The binder, an antibody Fv, covered a largely helical surface of a conserved domain protein from Turicibacter. Arginines and acidic side chains were scattered across this surface, with leucines, a histidine, a cysteine and a tyrosine offering places to pack between them.

Target sequence, possibly one domain of the full protein: MQGIRKHLLQAQHDLRGKCEPASELIDRLRSEGKSMGEIEQALLNLNRIQGAYDSVETALRMLE

Starting design: VH: EVQLVQSGAEVKKPGASVKVSCKASGFILTRMYIHWVRQAPGQGLEWIGGIDVEKGEAVYRRKFQGRVTMTADTSTSTVYMELSSLRSEDTAVYYCAREYFGIPFGVWGQGTLVTVSS VL: DVQVTQSPSSLSASVGDRVTITCRSSQSLLSSRGAEKLSWYLHKPGKAPQLLIYEAEFRDSGVPDRFSGSGSGTDFTLTISSLQPEDFATYYCMQDYSGSATFGQGTKVEIK

The predicted pose of the binder on its target:
């Protein structure tokens, strides 16, 4: 069981590495005055990454 | 650029209060805490507490409970720490630091020197 | 409260040396999620601290791979495989097991 938890923790580490650049992109697009449509795709991408992180968190909680 | 920018140095007398600000920029994260950590001269790092930026809910180290208040203004992306009833041993550099998705203290402010002297 | 104690308090080393710093916790830092709630920081005078390692083993983004962390439960190690001139600093471990944080007393790494 701890081996499974280690894999899930590694997945969360990898997902954290994707969240930061995605968040930075949104902030940059807003500061550059890009349209809402241009920003929407970046927001959807960040939401997908965060959702995957949350699904891993749920799996970790189920294994407690 | 991801950064935390703190307000400038403060000189205070014993018994006064100090309020230090920490402005976040370069990210729009909704899943973060801002923590406060201090270092007195010749001492190590000491955690004071942290605040959930979105909820405005804070947790304080027991040692500081009753003397510290942390608040967040999401409209300006700024967090504040107020420390009251200051003593000379509160002289320290005060840092804010970001916790994000469980990564503790990955981004730090530049520090604010608070000097408490008679 | 959970306490963490570092060893050694200071050390002298040369560029290229392998350096090992240990951190011992007064109780297990293994969370119910299976994560070790221990992190390592580098701190130079006049600068803000810098995160190196979190959850005992994960390098933060941009941290060189000469830094590695290991350990579990109560005993943890930070290793610098080949010390560089920019690595002379004070190193801190920190626990964040139960929603509060505690730093070790620090380990000063000095040039020999």
């Amino acid at each position: 069981m701890q081996g499974i938890r280690k894999h899930l923790l590694q997945a969360q580490h990898d997902l954290r590495g994707k969240c930061e650049p995605a968040s930075e992109l949104i902030d940059r697009l807003r500061s550059e005055g890009k349209s809402m449509g241009e920003i929407e795709q970046a927001l959807l991408n960040l939401n997908r990454i965060q959702g995957a992180y949350d699904s891993v968190e749920t799996a970790l909680r189920m294994l407690e | 650029e991801v950064q935390l920018v703190q307000s400038g140095a403060e000189v205070k007398k014993p018994g006064a209060s100090v309020k230090v600000s920490c402005k976040a920029s370069g990210f729009i994260l909704t899943r973060m805490y801002i923590h406060w950590v201090r270092q007195a001269p010749g001492q190590g790092l000491e955690w004071i507490g942290g605040i959930d930026v979105e909820k405005g809910e804070a947790v304080y180290r027991r040692k500081f409970q009753g003397r510290v208040t942390m608040t967040a203004d999401t409209s300006t992306s700024t967090v504040y720490m107020e420390l009251s009833s200051l003593r000379s041993e509160d002289t320290a550099v005060y840092y804010c630091a970001r916790e994000y998705f469980g990564i503790p203290f990955g981004v730090w402010g530049q520090g604010t020197l608070v000097t408490v002297s008679s | 409260d959970v306490q963490v104690t570092q060893s050694p308090s200071s050390l002298s080393a040369s560029v290229g040396d392998r350096v090992t710093i240990t951190c011992r916790s007064s109780q297990s830092l293994l969370s119910s999620r299976g994560a070790e709630k221990l992190s390592w920081y580098l701190h130079k005078p006049g600068k803000a601290p810098q995160l190196l390692i979190y959850e005992a083993e994960f390098r933060d983004s941009g941290v060189p791979d000469r830094f590695s962390g290991s350990g579990s439960g109560t005993d943890f190690t930070l290793t610098i495989s080949s010390l560089q001139p920019e690595d002379f600093a004070t190193y801190y471990c920190m626990q964040d097991y139960s929603g509060s944080a505690t730093f070790g007393q620090g380990t000063k790494v000095e040039i020999k």

All structures and outcomes described here were computed, and none was checked by experiment. Residues are numbered sequentially along each chain, not by an antibody scheme. Each trial made a swap in the working design, the best variant up to that point, and was compared with it.

## Trial 1: light-chain Arg33Gln

Arg33Gln, in CDR-L1, was predicted to impair binding. The arginine had hydrogen-bonded to target Gln12 and formed a salt bridge with target Glu57. Glutamine gave up both and lay against target Leu60 and Glu64 instead, which apparently did not repay the loss. The starting design remained the working design.

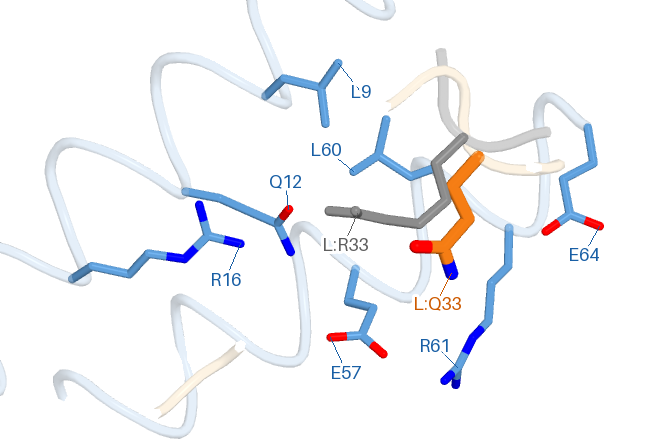
Light-chain Arg33Gln, with the old side chain in gray, the new one in orange, and target residues including Gln12, Glu57, Leu60 and Glu64 in blue. In every panel, a dashed line is a polar contact in that particular model; a bond that most other predictions lack is treated as absent in the text.

## Trial 2: light-chain Arg33Leu

At the same position, Arg33Leu was predicted to improve binding. Leucine also surrendered arginine's polar bonds, but packed against target Leu60, Arg61 and Glu64. Elsewhere, the backbone of heavy-chain Phe101 lost a hydrogen bond to target Tyr53. Charged residues have nonpolar stems, and together with target Leu60 these probably suited leucine better than polar glutamine. The swap entered the working design.

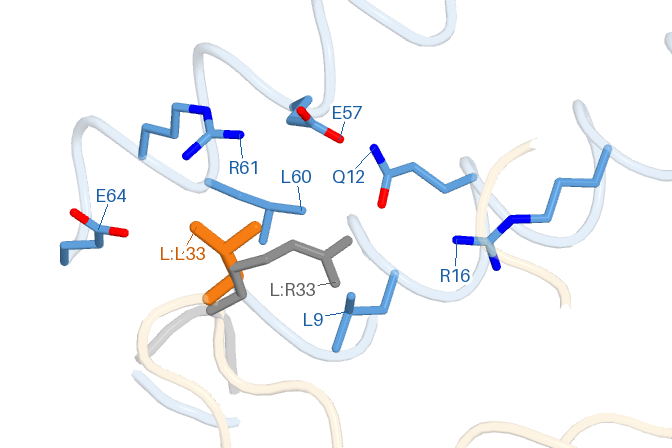
Light-chain Arg33Leu among target Gln12, Glu57, Leu60, Arg61 and Glu64.

## Trial 3: light-chain Leu33Glu

The Leu33Glu swap was predicted to destabilize the complex. Glutamate made a salt bridge with target Arg61, but abandoned leucine's packing on target Leu60 and Glu64 and brought a negative charge close to target Glu57. Neighboring light-chain Ser32 also let go of target Glu64. Repulsion and lost contacts likely outweighed the new ion pair, and leucine stayed.

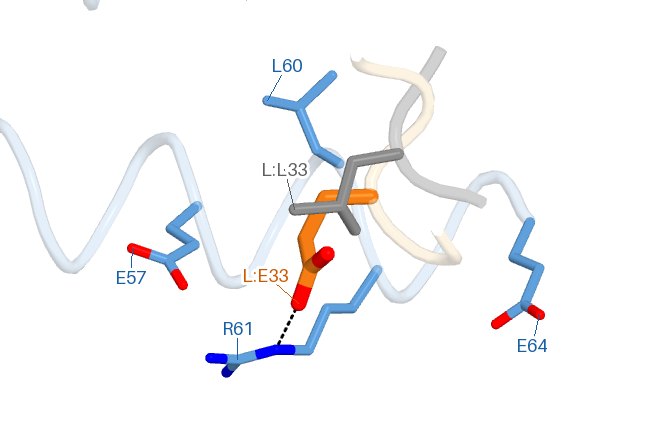
Light-chain Leu33Glu beside target Glu57, Leu60, Arg61 and Glu64.

## Trial 4: heavy-chain Arg31Gly

In CDR-H1, Arg31Gly was predicted to be damaging. Arginine had rested on target Gln50 and paired with target Asp54, whereas glycine made no lasting contact. Heavy-chain Phe101 regained its hydrogen bond to target Tyr53 but stopped packing against target Arg16. The missing salt bridge was a plausible cause, and arginine was retained.

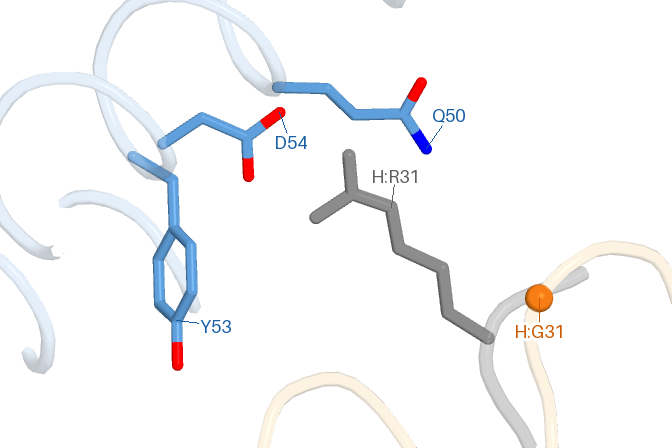
Heavy-chain Arg31Gly with target Gln50, Tyr53 and Asp54.

## Trial 5: light-chain Phe58Leu

Binding was predicted to be impaired by Phe58Leu, in CDR-L2. The phenyl ring had spanned target Leu9, Gln10 and His13, of which leucine reached only the histidine. Light-chain Tyr54 also lost its packing against target Arg16. Being hydrophobic seemed insufficient here without the breadth of the ring, and the swap was dropped.

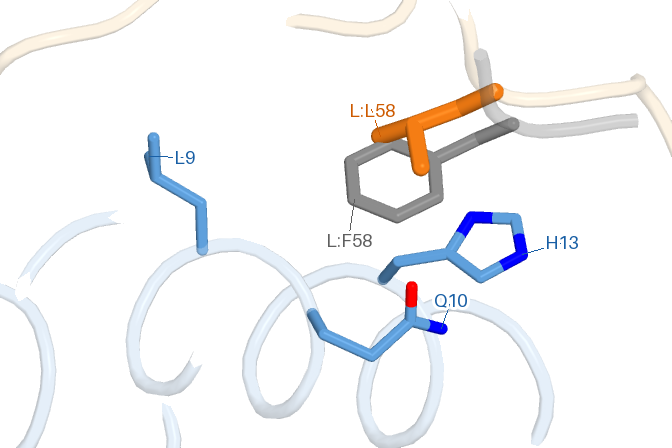
Light-chain Phe58Leu next to target Leu9, Gln10 and His13.

## Trial 6: light-chain Gly34Arg

Gly34Arg, in CDR-L1, was predicted to destabilize the complex severely. The position's backbone hydrogen bond moved from target Gln2 to target Arg5, and the new side chain leaned on target Arg5 and Glu64. Meanwhile, light-chain Ser32 and Leu33 both lost their packing on that glutamate. Fitting a side chain here may have disturbed the loop at its neighbors' expense. Glycine was kept.

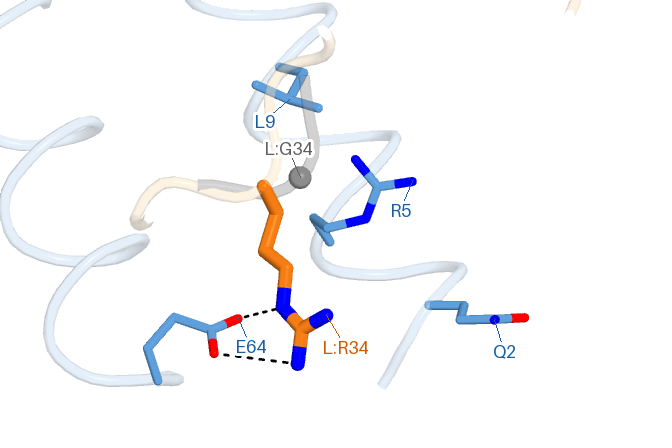
Light-chain Gly34Arg with target Gln2, Arg5, Leu9 and Glu64.

## Trial 7: light-chain Phe58Ser

The CDR-L2 swap Phe58Ser was predicted to be highly damaging and was not carried forward. The modelled pose was too uncertain for serine's contacts to be described. A small polar side chain presumably could not replace the ring's cover over target Leu9, Gln10 and His13, consistent with the milder penalty for leucine.

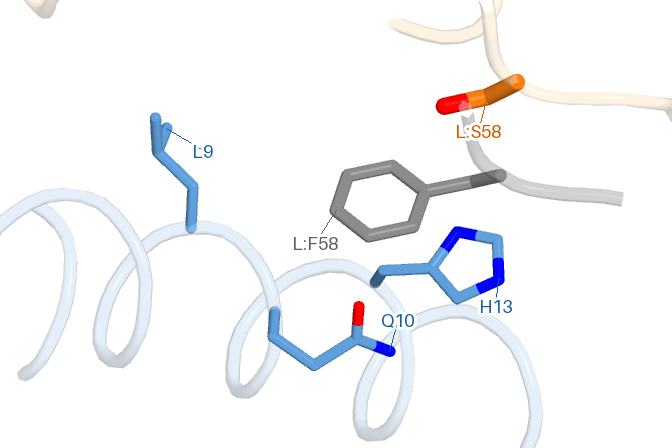
Light-chain Phe58Ser shown with target Leu9, Gln10 and His13.

## Trial 8: heavy-chain Ile103Val

In CDR-H3, Ile103Val was predicted to be tolerated, with no clear gain or loss. Both branched side chains packed against target Arg16, suggesting that isoleucine's extra carbon contributed little. The hydrogen bond from heavy-chain Phe101 to target Tyr53 returned without evident benefit. The working design kept isoleucine.

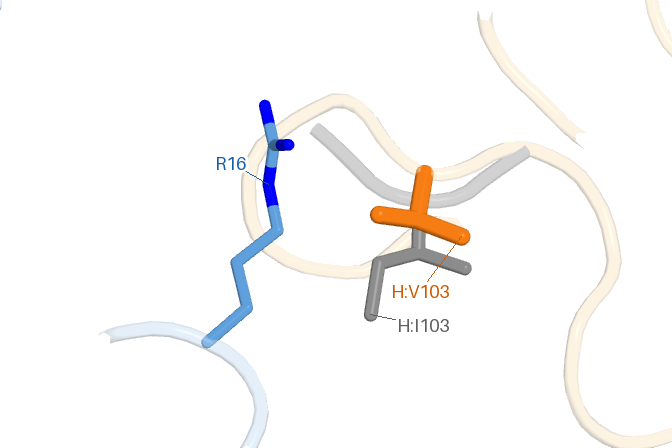
Heavy-chain Ile103Val beside target Arg16.

## Trial 9: heavy-chain Gly26Met

Gly26Met, in CDR-H1, was predicted to leave binding about the same. Glycine had only grazed target Glu24 and Asp27, while methionine settled onto the aspartate. Target Ser23 exchanged a hydrogen bond with heavy-chain Ile28 for one with heavy-chain Tyr100, and heavy-chain Phe101 traded packing on target Arg16 for its bond to target Tyr53. These shifts seemingly cancelled out, and glycine remained.

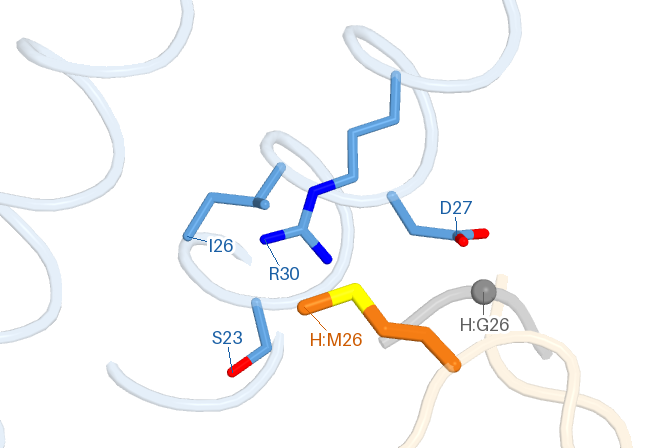
Heavy-chain Gly26Met near target Ser23, Ile26, Asp27 and Arg30, with the old binder overlaid on the new pose.

## Trial 10: light-chain Gly34Thr

Back in CDR-L1, Gly34Thr was predicted to impair binding greatly. The backbone again switched from target Gln2 to target Arg5, which also bonded to the backbone of light-chain Ser31. Light-chain Leu33 came off target Leu60, and light-chain Tyr54 lost its hydrogen bond to target Arg16. With two very different replacements faring so poorly, the loop probably depended on glycine's small size or backbone freedom. The swap was discarded.

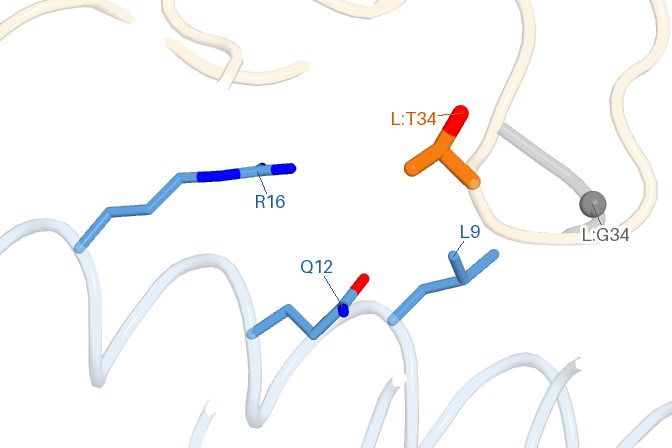
Light-chain Gly34Thr with target Leu9, Gln12 and Arg16, the old binder superimposed on the new pose.

## Trial 11: heavy-chain Arg31Ser

The complex was predicted to be destabilized by Arg31Ser, in CDR-H1. Like glycine, serine preserved neither the contact with target Gln50 nor the salt bridge to target Asp54, and heavy-chain Phe101 changed contacts in the same way. A new hydrogen bond between heavy-chain Tyr100 and target Gln50 did not compensate. The position appeared to need arginine's reach and charge, and it stayed unchanged.

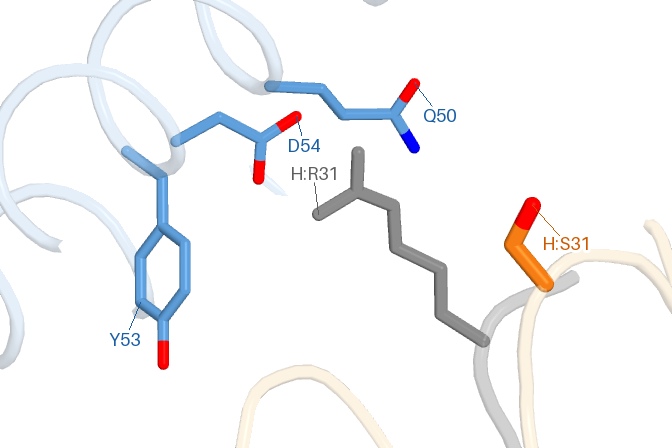
Heavy-chain Arg31Ser alongside target Gln50, Tyr53 and Asp54.

## Trial 12: heavy-chain Ile28Ser

Ile28Ser, also in CDR-H1, was predicted to be roughly neutral. Isoleucine had packed on target Ile26 and bonded through its backbone to target Ser23. Serine held no stable contact, although heavy-chain Phe101 recovered its bond to target Tyr53. The contacts did not readily explain why the loss cost so little. Isoleucine remained in the working design.

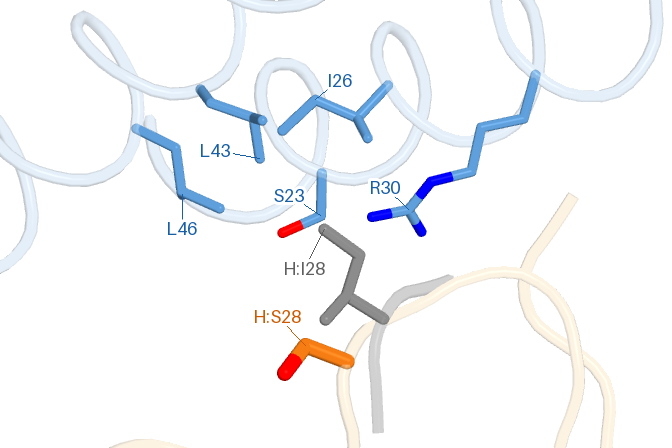
Heavy-chain Ile28Ser with target Ser23, Ile26, Arg30, Leu43 and Leu46.

## Trial 13: heavy-chain Tyr100Pro

The CDR-H3 swap Tyr100Pro was predicted to be damaging and was set aside. Tyrosine had merely brushed target Cys19, Glu20, Ser23 and Gln50, and proline skimmed only the glutamate. Such faint contacts explained little. Proline restricts the backbone and lacks an amide hydrogen, so it may have strained the loop.

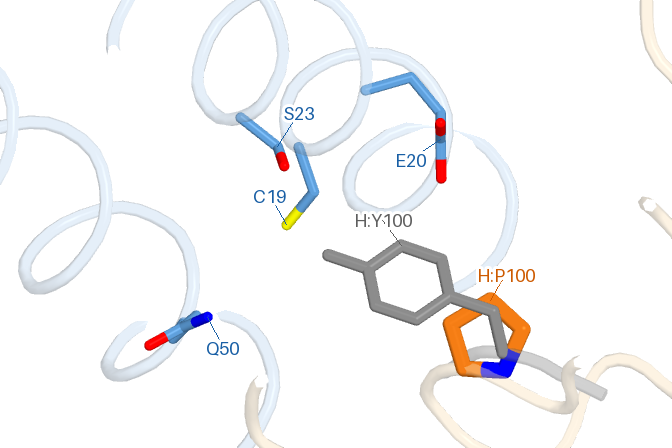
Heavy-chain Tyr100Pro near target Cys19, Glu20, Ser23 and Gln50.

## Trial 14: heavy-chain Gly106Asn

Further along CDR-H3, Gly106Asn was predicted to be advantageous. Where glycine had made no consistent contact, asparagine hydrogen-bonded to target Glu20, the salt-bridge partner of heavy-chain Arg98. Heavy-chain Ile28 also gained packing on target Asp27. An amide is a good donor to a carboxylate, and these gains apparently outweighed light-chain Asp60 coming close to the like-charged target Glu20. The swap joined the working design.

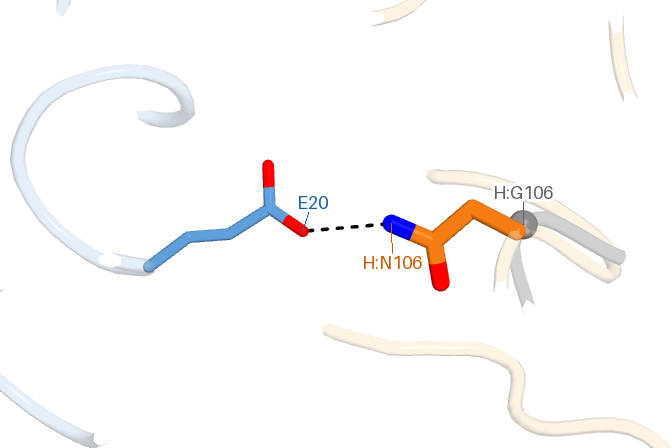
Heavy-chain Gly106Asn beside target Glu20.

## Trial 15: heavy-chain Phe101Leu

Phe101Leu, also in CDR-H3, was predicted to stabilize the complex and was adopted. Leucine preserved phenylalanine's packing on target Cys19 and Tyr53 and its backbone hydrogen bond to target Arg16, and restored the bond to target Tyr53. It no longer packed against target Gln50, which hydrogen-bonded to heavy-chain Tyr100. The smaller side chain may have fitted more comfortably, since both gained bonds had also appeared with heavy-chain Arg31Ser and did not guarantee a benefit.

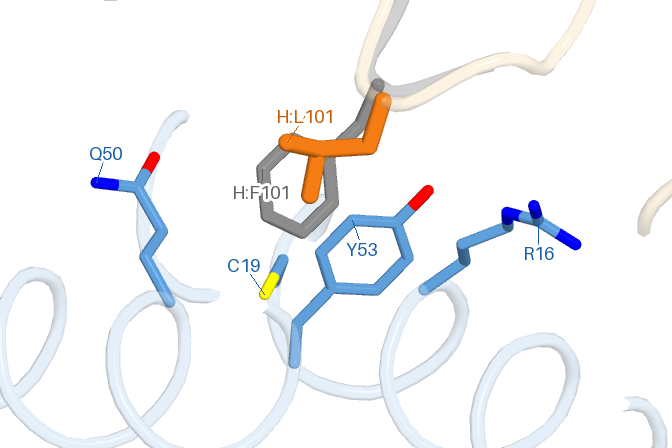
Heavy-chain Phe101Leu among target Arg16, Cys19, Gln50 and Tyr53.

## The resulting design

The best design combined light-chain Arg33Leu with heavy-chain Phe101Leu/Gly106Asn. Together these swaps were predicted to improve binding greatly over the start, and the interface was modelled with confidence.

Final design: VH: EVQLVQSGAEVKKPGASVKVSCKASGFILTRMYIHWVRQAPGQGLEWIGGIDVEKGEAVYRRKFQGRVTMTADTSTSTVYMELSSLRSEDTAVYYCAREYLGIPFNVWGQGTLVTVSS VL: DVQVTQSPSSLSASVGDRVTITCRSSQSLLSSLGAEKLSWYLHKPGKAPQLLIYEAEFRDSGVPDRFSGSGSGTDFTLTISSLQPEDFATYYCMQDYSGSATFGQGTKVEIK

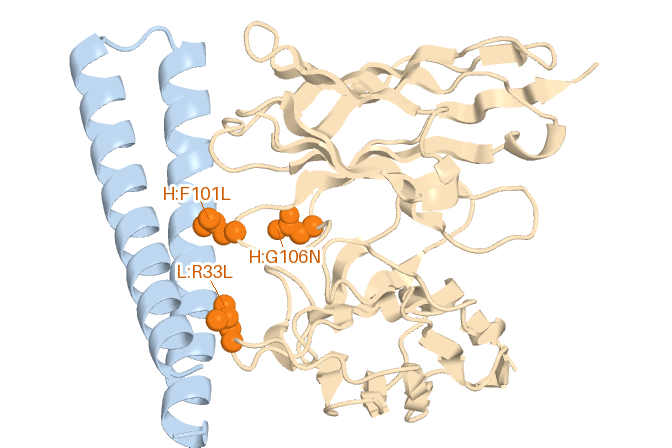
The whole final complex, with the target in pale blue, the binder in pale orange and side chains that differ from the start as orange spheres.

## What the target wanted

On the light chain, the predictions favored nonpolar leucine at 33 against the patch around target Leu60, glycine at 34, and a broad aromatic ring at 58 over target Gln10 and His13. On the heavy chain, they favored arginine at 31 to reach target Asp54, leucine over phenylalanine at 101 against target Cys19 and Tyr53, and a hydrogen-bonding asparagine at 106 facing target Glu20. Heavy-chain Arg98 held target Glu20, and light-chain Tyr54 and Glu55 held target Arg16, though none of the three was varied. Heavy-chain positions 26, 28 and 103 each tolerated the one swap tried.

The predictions argued against glutamine or glutamate at light-chain 33, short residues at heavy-chain 31 and proline at heavy-chain 100. Above all, they disfavored adding a side chain at light-chain 34 or replacing the ring at light-chain 58 with a small polar group.